# Recognizing a helical surface of MobC

A lone tyrosine, the only aromatic residue in the site, stands near one end of a long strip of leucines and isoleucines on MobC, a plasmid mobilization relaxosome protein from Helicobacter. Polar and charged side chains border the strip, and an 89-residue minibinder is modelled against it. All structures and outcomes here are computed, and none was measured in an experiment.

Target sequence: MMKWVKRKLCYLSLDEYAKLKQSAQQNFRGSVAKELKFHALNFIYKVKIPDTQETQSLNETRAELHKIGSNINQIAKAYNTQLKPNVDDKLLTTLHNLREKIDELSLAISTLLSNKRRLV

Starting binder sequence: MDERDERQFEAFRRYLAEVGRRAARSRAPGAPAVLRLAERYSRRQREIRRAYREAGSSRESLELYFDLLRSQVDFLIEKIRIDQAAARQ

This is the structural model for those sequences.
Amino acid sequence: MMKWVKRKLCYLSLDEYAKLKQSAQQNFRGSVAKELKFHALNFIYKVKIPDTQETQSLNETRAELHKIGSNINQIAKAYNTQLKPNVDDKLLTTLHNLREKIDELSLAISTLLSNKRRLV
Amino acid sequence: MDERDERQFEAFRRYLAEVGRRAARSRAPGAPAVLRLAERYSRRQREIRRAYREAGSSRESLELYFDLLRSQVDFLIEKIRIDQAAARQ
Repeated sequence: MMKWVKRKLCYLSLDEYAKLKQSAQQNFRGSVAKELKFHALNFIYKVKIPDTQETQSLNETRAELHKIGSNINQIAKAYNTQLKPNVDDKLLTTLHNLREKIDELSLAISTLLSNKRRLV
Repeated sequence: MDERDERQFEAFRRYLAEVGRRAARSRAPGAPAVLRLAERYSRRQREIRRAYREAGSSRESLELYFDLLRSQVDFLIEKIRIDQAAARQ
């Protein structure tokens, strides 16, 4: 199967080109072609491909979630070993629910970040 | 009062302050909303931290520390929603 097929021309107004160029400088080092491909692929695949600023924000959020998850694991371990014997089933359930929420969000972030590979 | 818990309270305070500072300087469409969110969660973090320091039992301290952890996760969820909504504009 062909990996890529065609080169197409399109014409933009000066204003349209200026806006695309400005956006591309933030994300694609000024490449208008990559900016157009980014938007076209988002439309075709109906997936969100993060831009550079979104990618940085998602990575920072994932790092914070990993820190929170590590803290939860330490607390759960301490309570299972009876280092803090004042924990009951309600508190353990709260820890497990919070951990599950963190894992779901971290997976969602990883999925969004993996969509960036479509721009290669 | 656990010194490790205080370090976690301080880490979240610093993180919220950093996010707020970056949002205040940003021209991104969602930056004003992120700034307001960071300010709201900074107030919430201060309230939880104060209650943690005044807690009368180990059980109460632990529940307040869970409130901190929950607040951290809720902040991150809301921030992602703002960032993604702004990216569609």

The binder lays its third helix along the strip, presenting Leu62, Tyr65, Phe66, Leu69, Val73, Leu76, Ile77 and Ile80. Its first helix meets the polar border at target Glu60, Glu64 and Asn71. Each trial is compared with the parent sequence, meaning the best design so far, and only mutations that improve on it are carried forward.

## Trial 1: R22K and R88M

R22K in the first helix and R88M at the end of the third are predicted to be tolerated, with no clear gain. Binder Arg22 forms a salt bridge with target Glu60 that the shorter lysine does not maintain. Met88 grazes target Lys48, where the arginine had no lasting partner. The bridge appears dispensable in this combination.

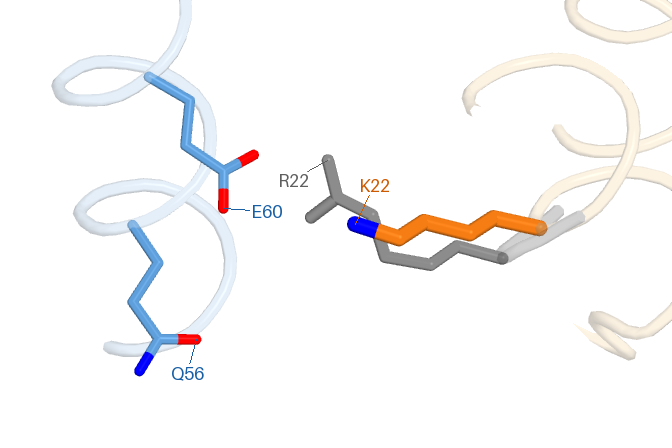
R22K beside target Gln56 and Glu60, with the old side chain in gray, the new one in orange and target residues in blue. Each close-up shows one of several predicted models, with close polar atoms joined by dashes; a bond that most other predictions lack is treated as absent in the text.

## Trial 2: R70L and L76S

With R70L and L76S in its third helix, the binder is predicted to bind far worse. Its Arg70 only brushes target Thr94 and Leu98, whereas Leu76 nestles against target Thr61, Glu64 and Leu65. The variant cannot be placed reliably on MobC. Replacing a well-packed leucine with a small polar serine is the likelier cause, although the two mutations are not separated.

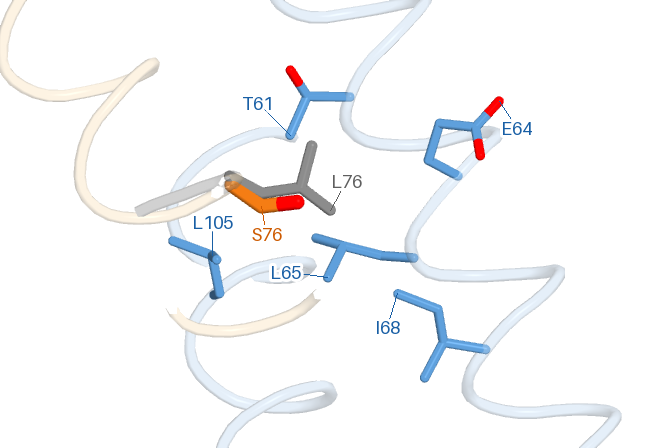
L76S superimposed on the parent pose, with target Thr61, Glu64, Leu65, Ile68 and Leu105.

## Trial 3: D83V

D83V, late in the third helix, is computed to be about neutral. The aspartate's hydrogen bond to target Ser57 gives way to packing between valine and target Glu54. One modest contact seems to compensate for the other, and the parent sequence stands.

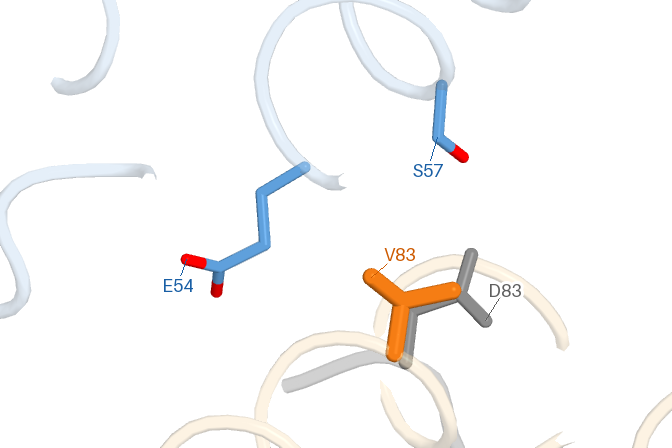
D83V with target Glu54 and Ser57.

## Trial 4: L69V

The third-helix mutation L69V is computed to be unfavorable. Valine still touches target Leu98, as leucine does, but binder Gln8 loses its hydrogen bond to target Asn71 and binder Val73 loses contact with target Ile68. A shorter side chain that branches next to the backbone may alter how the surrounding helix sits.

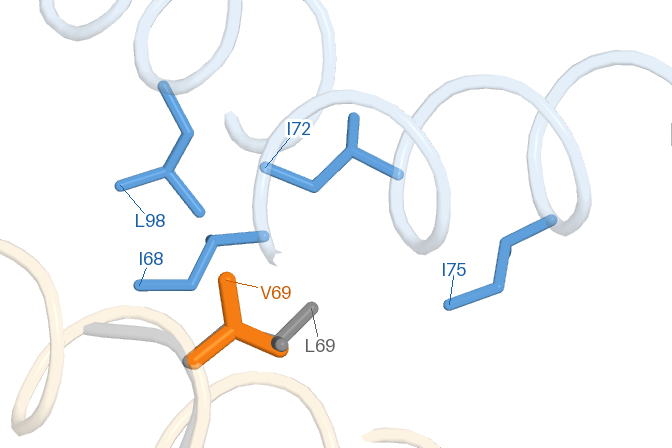
L69V among target Ile68, Ile72, Ile75 and Leu98.

## Trial 5: A87V

A87V, near the binder's C terminus, leaves predicted binding essentially unchanged. Alanine rests against target Glu54, and valine reaches target Lys48 as well. Extra contact with flexible, charged side chains at the rim probably buries too little nonpolar surface to matter.

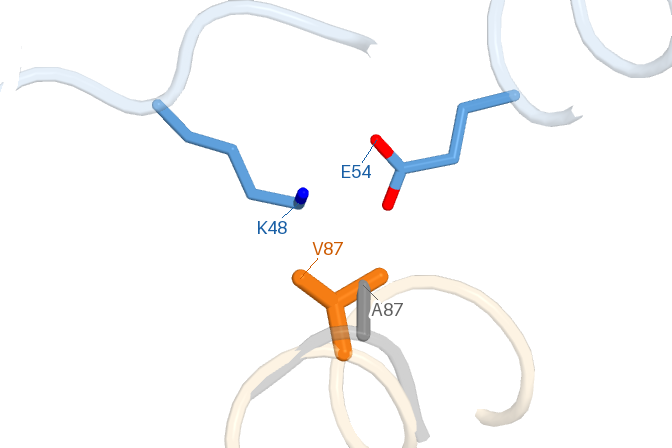
A87V with target Lys48 and Glu54.

## Trial 6: F9Y

F9Y, in the first helix, is predicted to be advantageous and enters the parent sequence. Neither ring makes a persistent contact with MobC. Elsewhere, target Ile68 gains binder Leu69 as a packing partner and largely loses binder Gln72, while the hydrogen bond from binder Gln8 to target Asn71 disappears. These contacts do not readily explain the gain, which may be indirect.

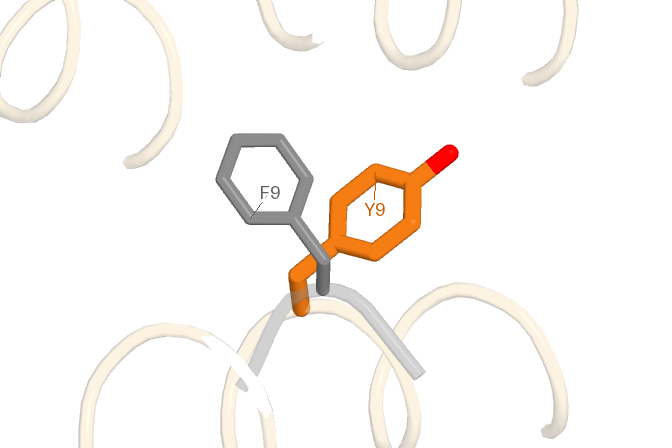
F9Y, with no target residue near enough to be drawn.

## Trial 7: R59P

R59P, near the start of the third helix, is predicted to be severely damaging. The arginine pairs with target Asp88 and lies against target Leu91, but the proline variant has no dependable bound arrangement. Proline removes both charge and reach, and its constrained backbone may also disturb the helix.

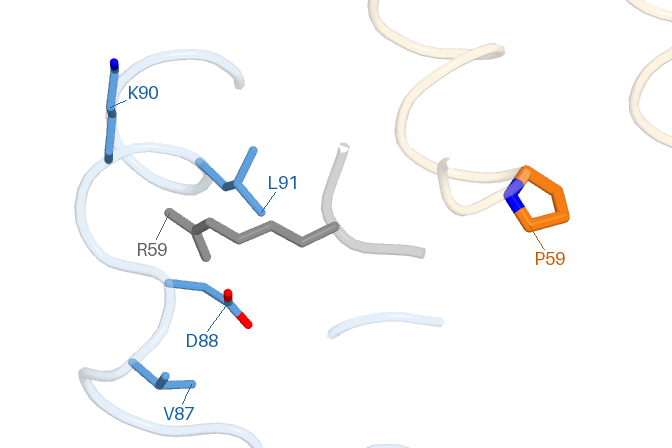
R59P overlaid on the parent pose, with target Val87, Asp88, Lys90 and Leu91.

## Trial 8: Q8T and Q72W

Combining Q8T in the first helix with Q72W in the third gives a design that is inferior by the score. Thr8 gives up the glutamine's contact with target Asn71. Trp72 presses against target Glu64 and Ile68, where Gln72 only skimmed the latter.

The whole binder shifts. Its Arg22 leaves target Glu60 for Asp51 and Gln53, its Tyr15 leaves target Glu64, and its Arg59 trades contact with target Leu91 for a hydrogen bond to target Tyr79. The bulky indole may gain its contacts by displacing the rest of the interface, though Q8T could contribute.

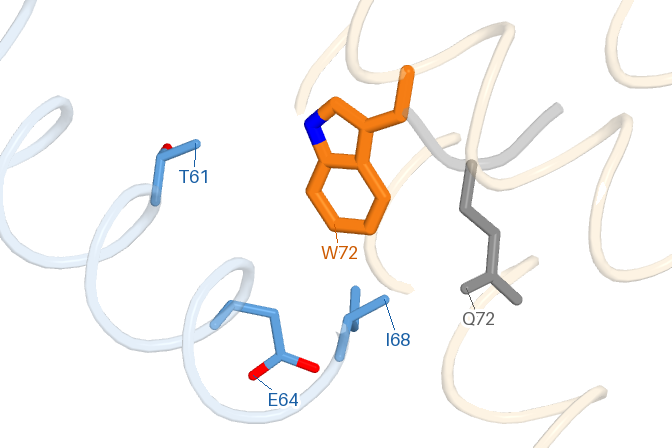
Q72W with target Thr61, Glu64 and Ile68.

## Trial 9: Y15F and R22H

The variant carrying Y15F and R22H, both in the first helix, is predicted to bind much worse. In the parent sequence, Tyr15 leans on target Glu64 and Arg22 pairs with target Glu60. With both changed, the binder's placement becomes uncertain. Trial 1 loses the same salt bridge without evident cost, so the missing hydroxyl, the histidine itself or their combination may be responsible.

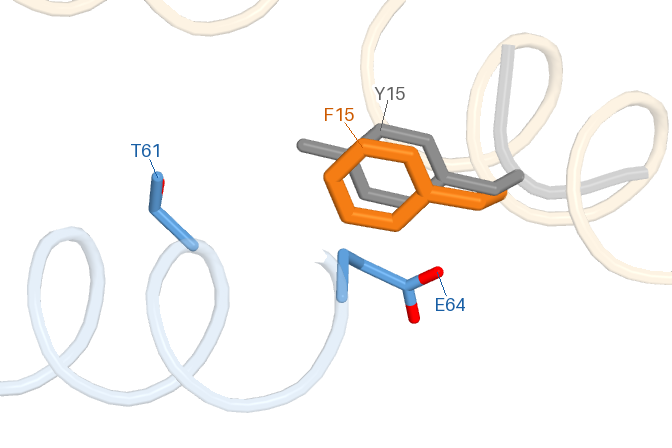
Y15F with target Thr61 and Glu64.

## Trial 10: F12I and K79Q

F12I in the first helix and K79Q in the third are computed to be strongly unfavorable together. Binder Phe12 lightly touches target Glu64, and binder Lys79 donates a hydrogen bond to target Ser57. No convincing complex emerges for the variant. Such modest contacts hardly explain so large a loss, and altered packing within the binder is one possibility.

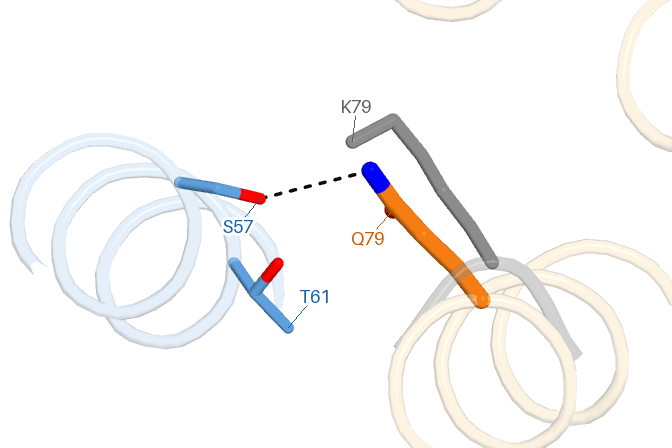
K79Q with target Ser57 and Thr61.

## Trial 11: D83K

After the charge reversal D83K, the design is predicted to bind worse. Lysine keeps the hydrogen bond to target Ser57, and binder Lys79 even adds one to target Thr61, so the contacts do not account for the result. Since valine is tolerated here, the trouble may be the new positive charge one helical turn from Lys79.

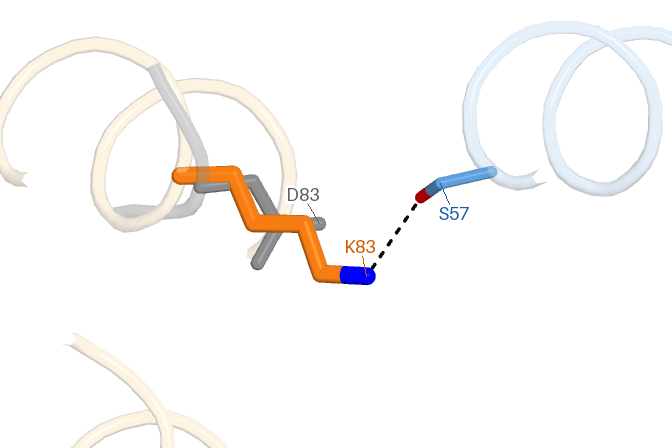
D83K with target Ser57.

## Trial 12: R59M and I77L

The third-helix pair R59M and I77L is far inferior by the score. In the parent sequence, Arg59 engages target Asp88 and Leu91, while Ile77 sits against target Lys101 and Leu105. The variant finds no well-defined position on the target. Methionine cannot form a salt bridge and leucine changes the shape of a packed side chain, so either could contribute.

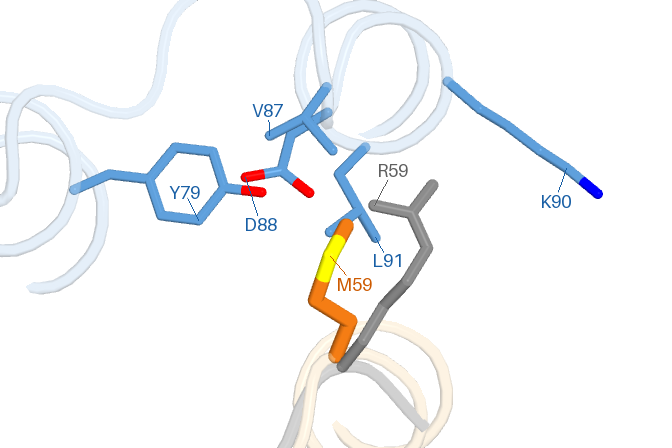
R59M placed on the parent pose, with target Tyr79, Val87, Asp88, Lys90 and Leu91.

## Trial 13: Y65F and F66A

With the adjacent third-helix mutations Y65F and F66A, the design is predicted to bind better, and both join F9Y in the parent sequence. Phe65 retains the tyrosine's packing against target Asn71 and Ile75, without its hydrogen bond to Asn71. Phe66 contacted target Ile75, Leu91, Thr94 and Leu95, whereas Ala66 only just reaches target Leu91, Leu95 and Leu98.

Meanwhile, binder Gln8 regains its hydrogen bond to target Asn71, binder Phe12 settles against target Glu64, and binder Arg59 leaves target Asp88 and Leu91 to pair with Asp89. Removing a large ring may let the helices seat more comfortably, but neither mutation can be credited alone.

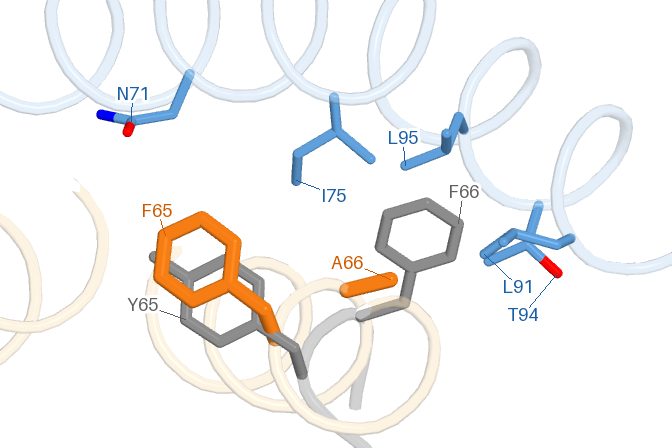
F66A and Y65F with target Asn71, Ile75, Leu91, Thr94 and Leu95.

## Trial 14: L76K and A87Q

L76K and A87Q, both in the third helix, are predicted to be highly damaging. Lys76 keeps the leucine's contacts with target Thr61 and Glu64 but loses target Leu65. Gln87 lies against target Lys48, which alanine scarcely reached. In the binder's first helix, Gln8, Phe12 and Tyr15 all lose their packing with MobC. A charge in the leucine's nonpolar seat is the more plausible cause.

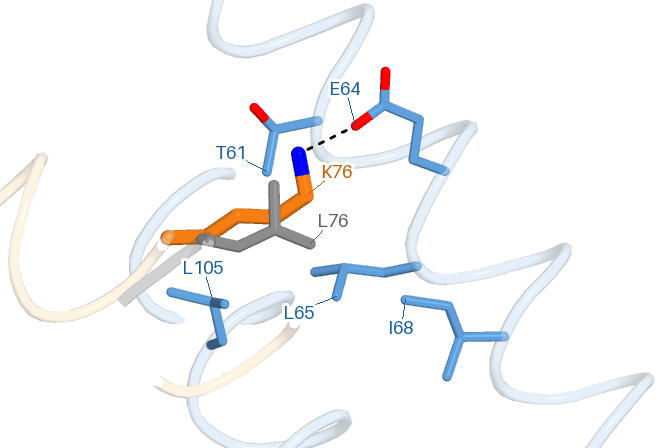
L76K among target Thr61, Glu64, Leu65, Ile68 and Leu105.

## Trial 15: L69I and I77L

Two isomer exchanges in the third helix, L69I and I77L, are computed to be very unfavorable. Ile69 keeps the contacts with target Asn71 and Ile72 but loses target Ile68, as does binder Gln72. Leu77 retains target Lys101 and Leu105. Together with trial 4, this suggests that branching next to the backbone fits poorly at position 69. However, I77L also appears in the large loss of trial 12 and may share responsibility.

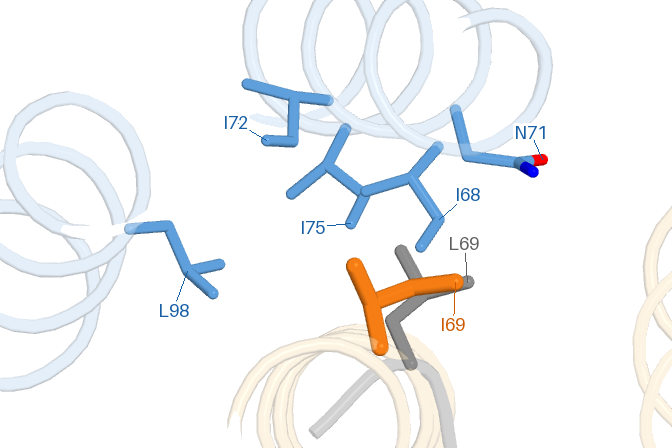
L69I with target Ile68, Asn71, Ile72, Ile75 and Leu98.

## Trial 16: A28R and S58L

A28R in a binder loop and S58L at the start of the third helix yield a design that is superior by the score, and both are carried forward. Neither original residue has a lasting target contact. Arg28 now forms salt bridges with target Asp51 and Glu54, and both hydrogen-bonds to and rests against target Gln53. Binder Leu58 meets target Gln82 and Leu83.

The interface thus grows at both ends, with a long cation reaching an acidic patch and a leucine meeting a leucine. How the gain divides between them is unknown.

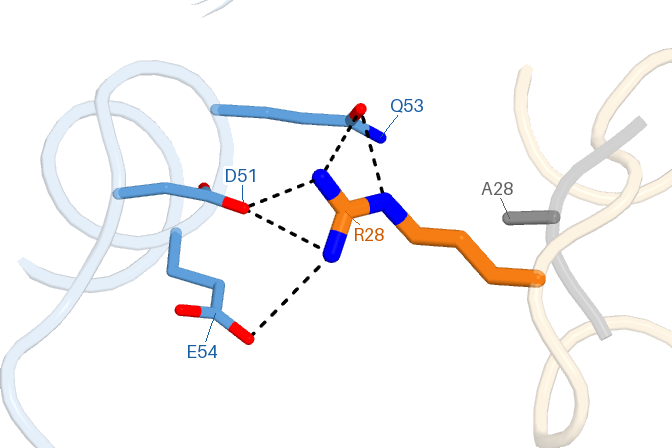
A28R with target Asp51, Gln53 and Glu54.

## Trial 17: R28Q and R59T

Replacing two binder arginines through R28Q and R59T is predicted to make binding far worse. Gln28 holds none of the contacts with target Asp51, Gln53 and Glu54. Thr59 loses the salt bridge to target Asp89 and most of the contact with target Leu83. Binder Leu62 also moves from target Ala78 to Tyr79, and binder Phe12 leaves target Glu64. Losing charge pairs at both ends plausibly explains the decline.

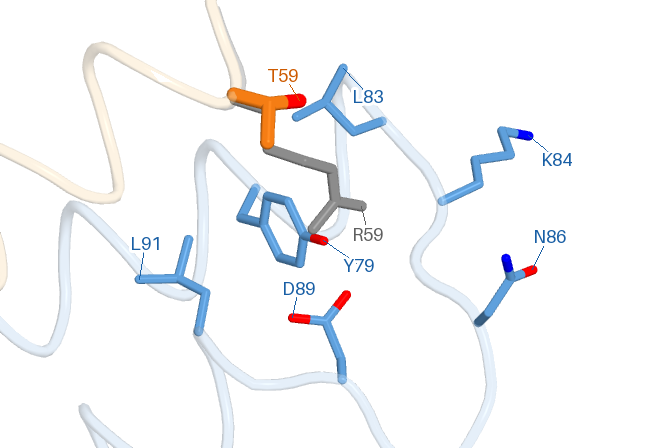
R59T with target Tyr79, Leu83, Lys84, Asn86, Asp89 and Leu91.

## Trial 18: R59Y and I80N

R59Y and I80N are predicted to be tolerated together, leaving the parent sequence in place. Tyr59 gives up the salt bridge to target Asp89, but fits against target Tyr79, Leu83 and Leu91 and hydrogen-bonds to the Leu91 backbone. Asn80 keeps only target Leu105, losing target Leu58 and Ile109. Binder Leu62 gains target Tyr79, while binder Gln8, Phe12 and Glu63 lose interactions. Aromatic packing at position 59 may offset a loss at position 80, or both effects may be small.

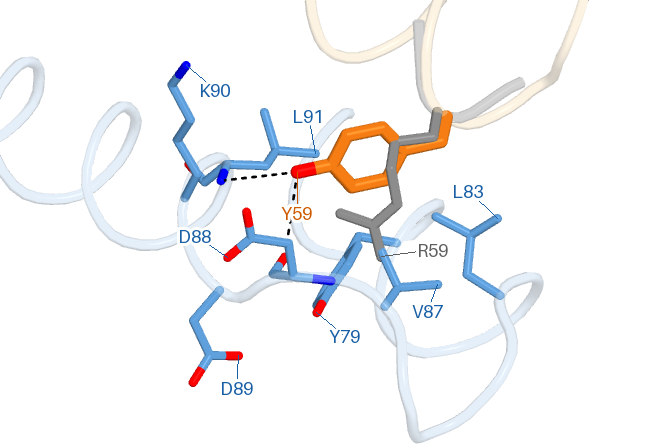
R59Y with target Tyr79, Leu83, Val87, Asp88, Asp89, Lys90 and Leu91.

## Trial 19: L76E

The single mutation L76E is computed to be unfavorable. Glutamate stays against target Thr61 and adds a hydrogen bond to it, but loses target Leu65, and binder Phe12 parts from target Glu64. The new bond probably cannot repay the cost of taking a carboxylate out of water. This isolated change supports the preference for leucine suggested by the serine and lysine variants.

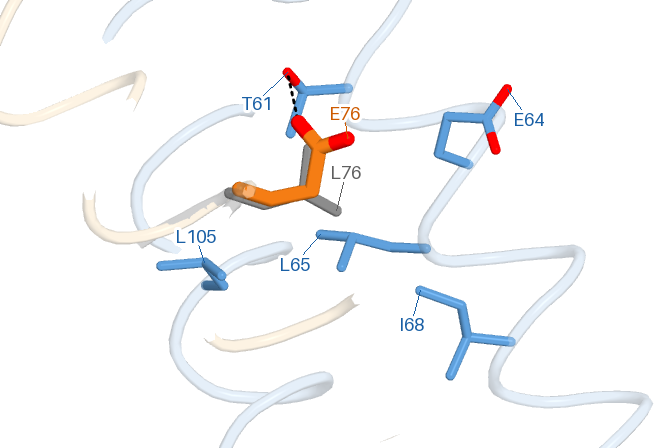
L76E among target Thr61, Glu64, Leu65, Ile68 and Leu105.

## The final design

The best design comes from trial 16. It carries F9Y, A28R, S58L, Y65F and F66A, has a confidently modelled interface, and is predicted to bind far better than the starting design.

Final binder sequence: MDERDERQYEAFRRYLAEVGRRAARSRRPGAPAVLRLAERYSRRQREIRRAYREAGSLRESLELFADLLRSQVDFLIEKIRIDQAAARQ

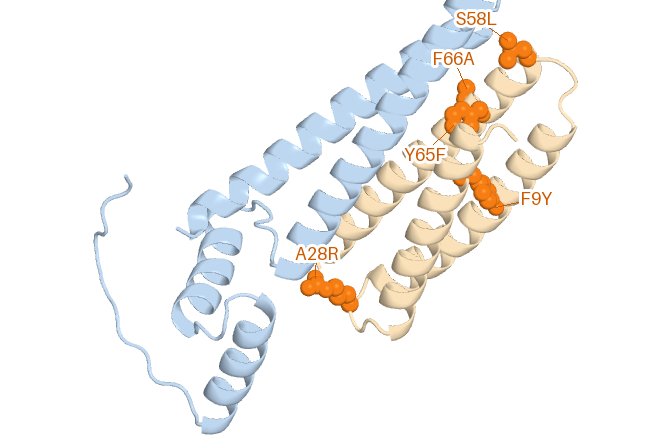
The final complex, with the target in pale blue, the binder in pale orange and side chains that differ from the start as orange spheres.

## What MobC asks of a binder

The predictions favor a long helix whose nonpolar face follows the target's aliphatic strip. Binder Leu62, Phe65, Leu69, Val73, Leu76, Ile77 and Ile80 form that face. The clearest preferences are for leucine at position 69, against target Ile68 and Ile72, and at position 76, against target Thr61 and Leu65. Phe65 with a small Ala66 is favored as a pair, and tyrosine is preferred at position 9 despite lying outside the interface.

Around this core, the modelled binder matches the polar border: its Gln8 meets target Asn71, its Tyr15 target Glu64, its Asp74 target Lys101 and its Lys79 target Ser57. At the ends, the predictions favor Arg28 by target Asp51 and Glu54, together with binder Leu58 by target Leu83. Position 59 suits arginine, with tyrosine tolerated alongside I80N.

The predictions argue against charged or small polar residues at binder position 76, beta-branched residues at 69, proline at 59 and lysine at 83. Tryptophan at 72, leucine at 77 and changes to the aromatic residues at 12 and 15 also warrant caution, although each is tested only alongside another mutation.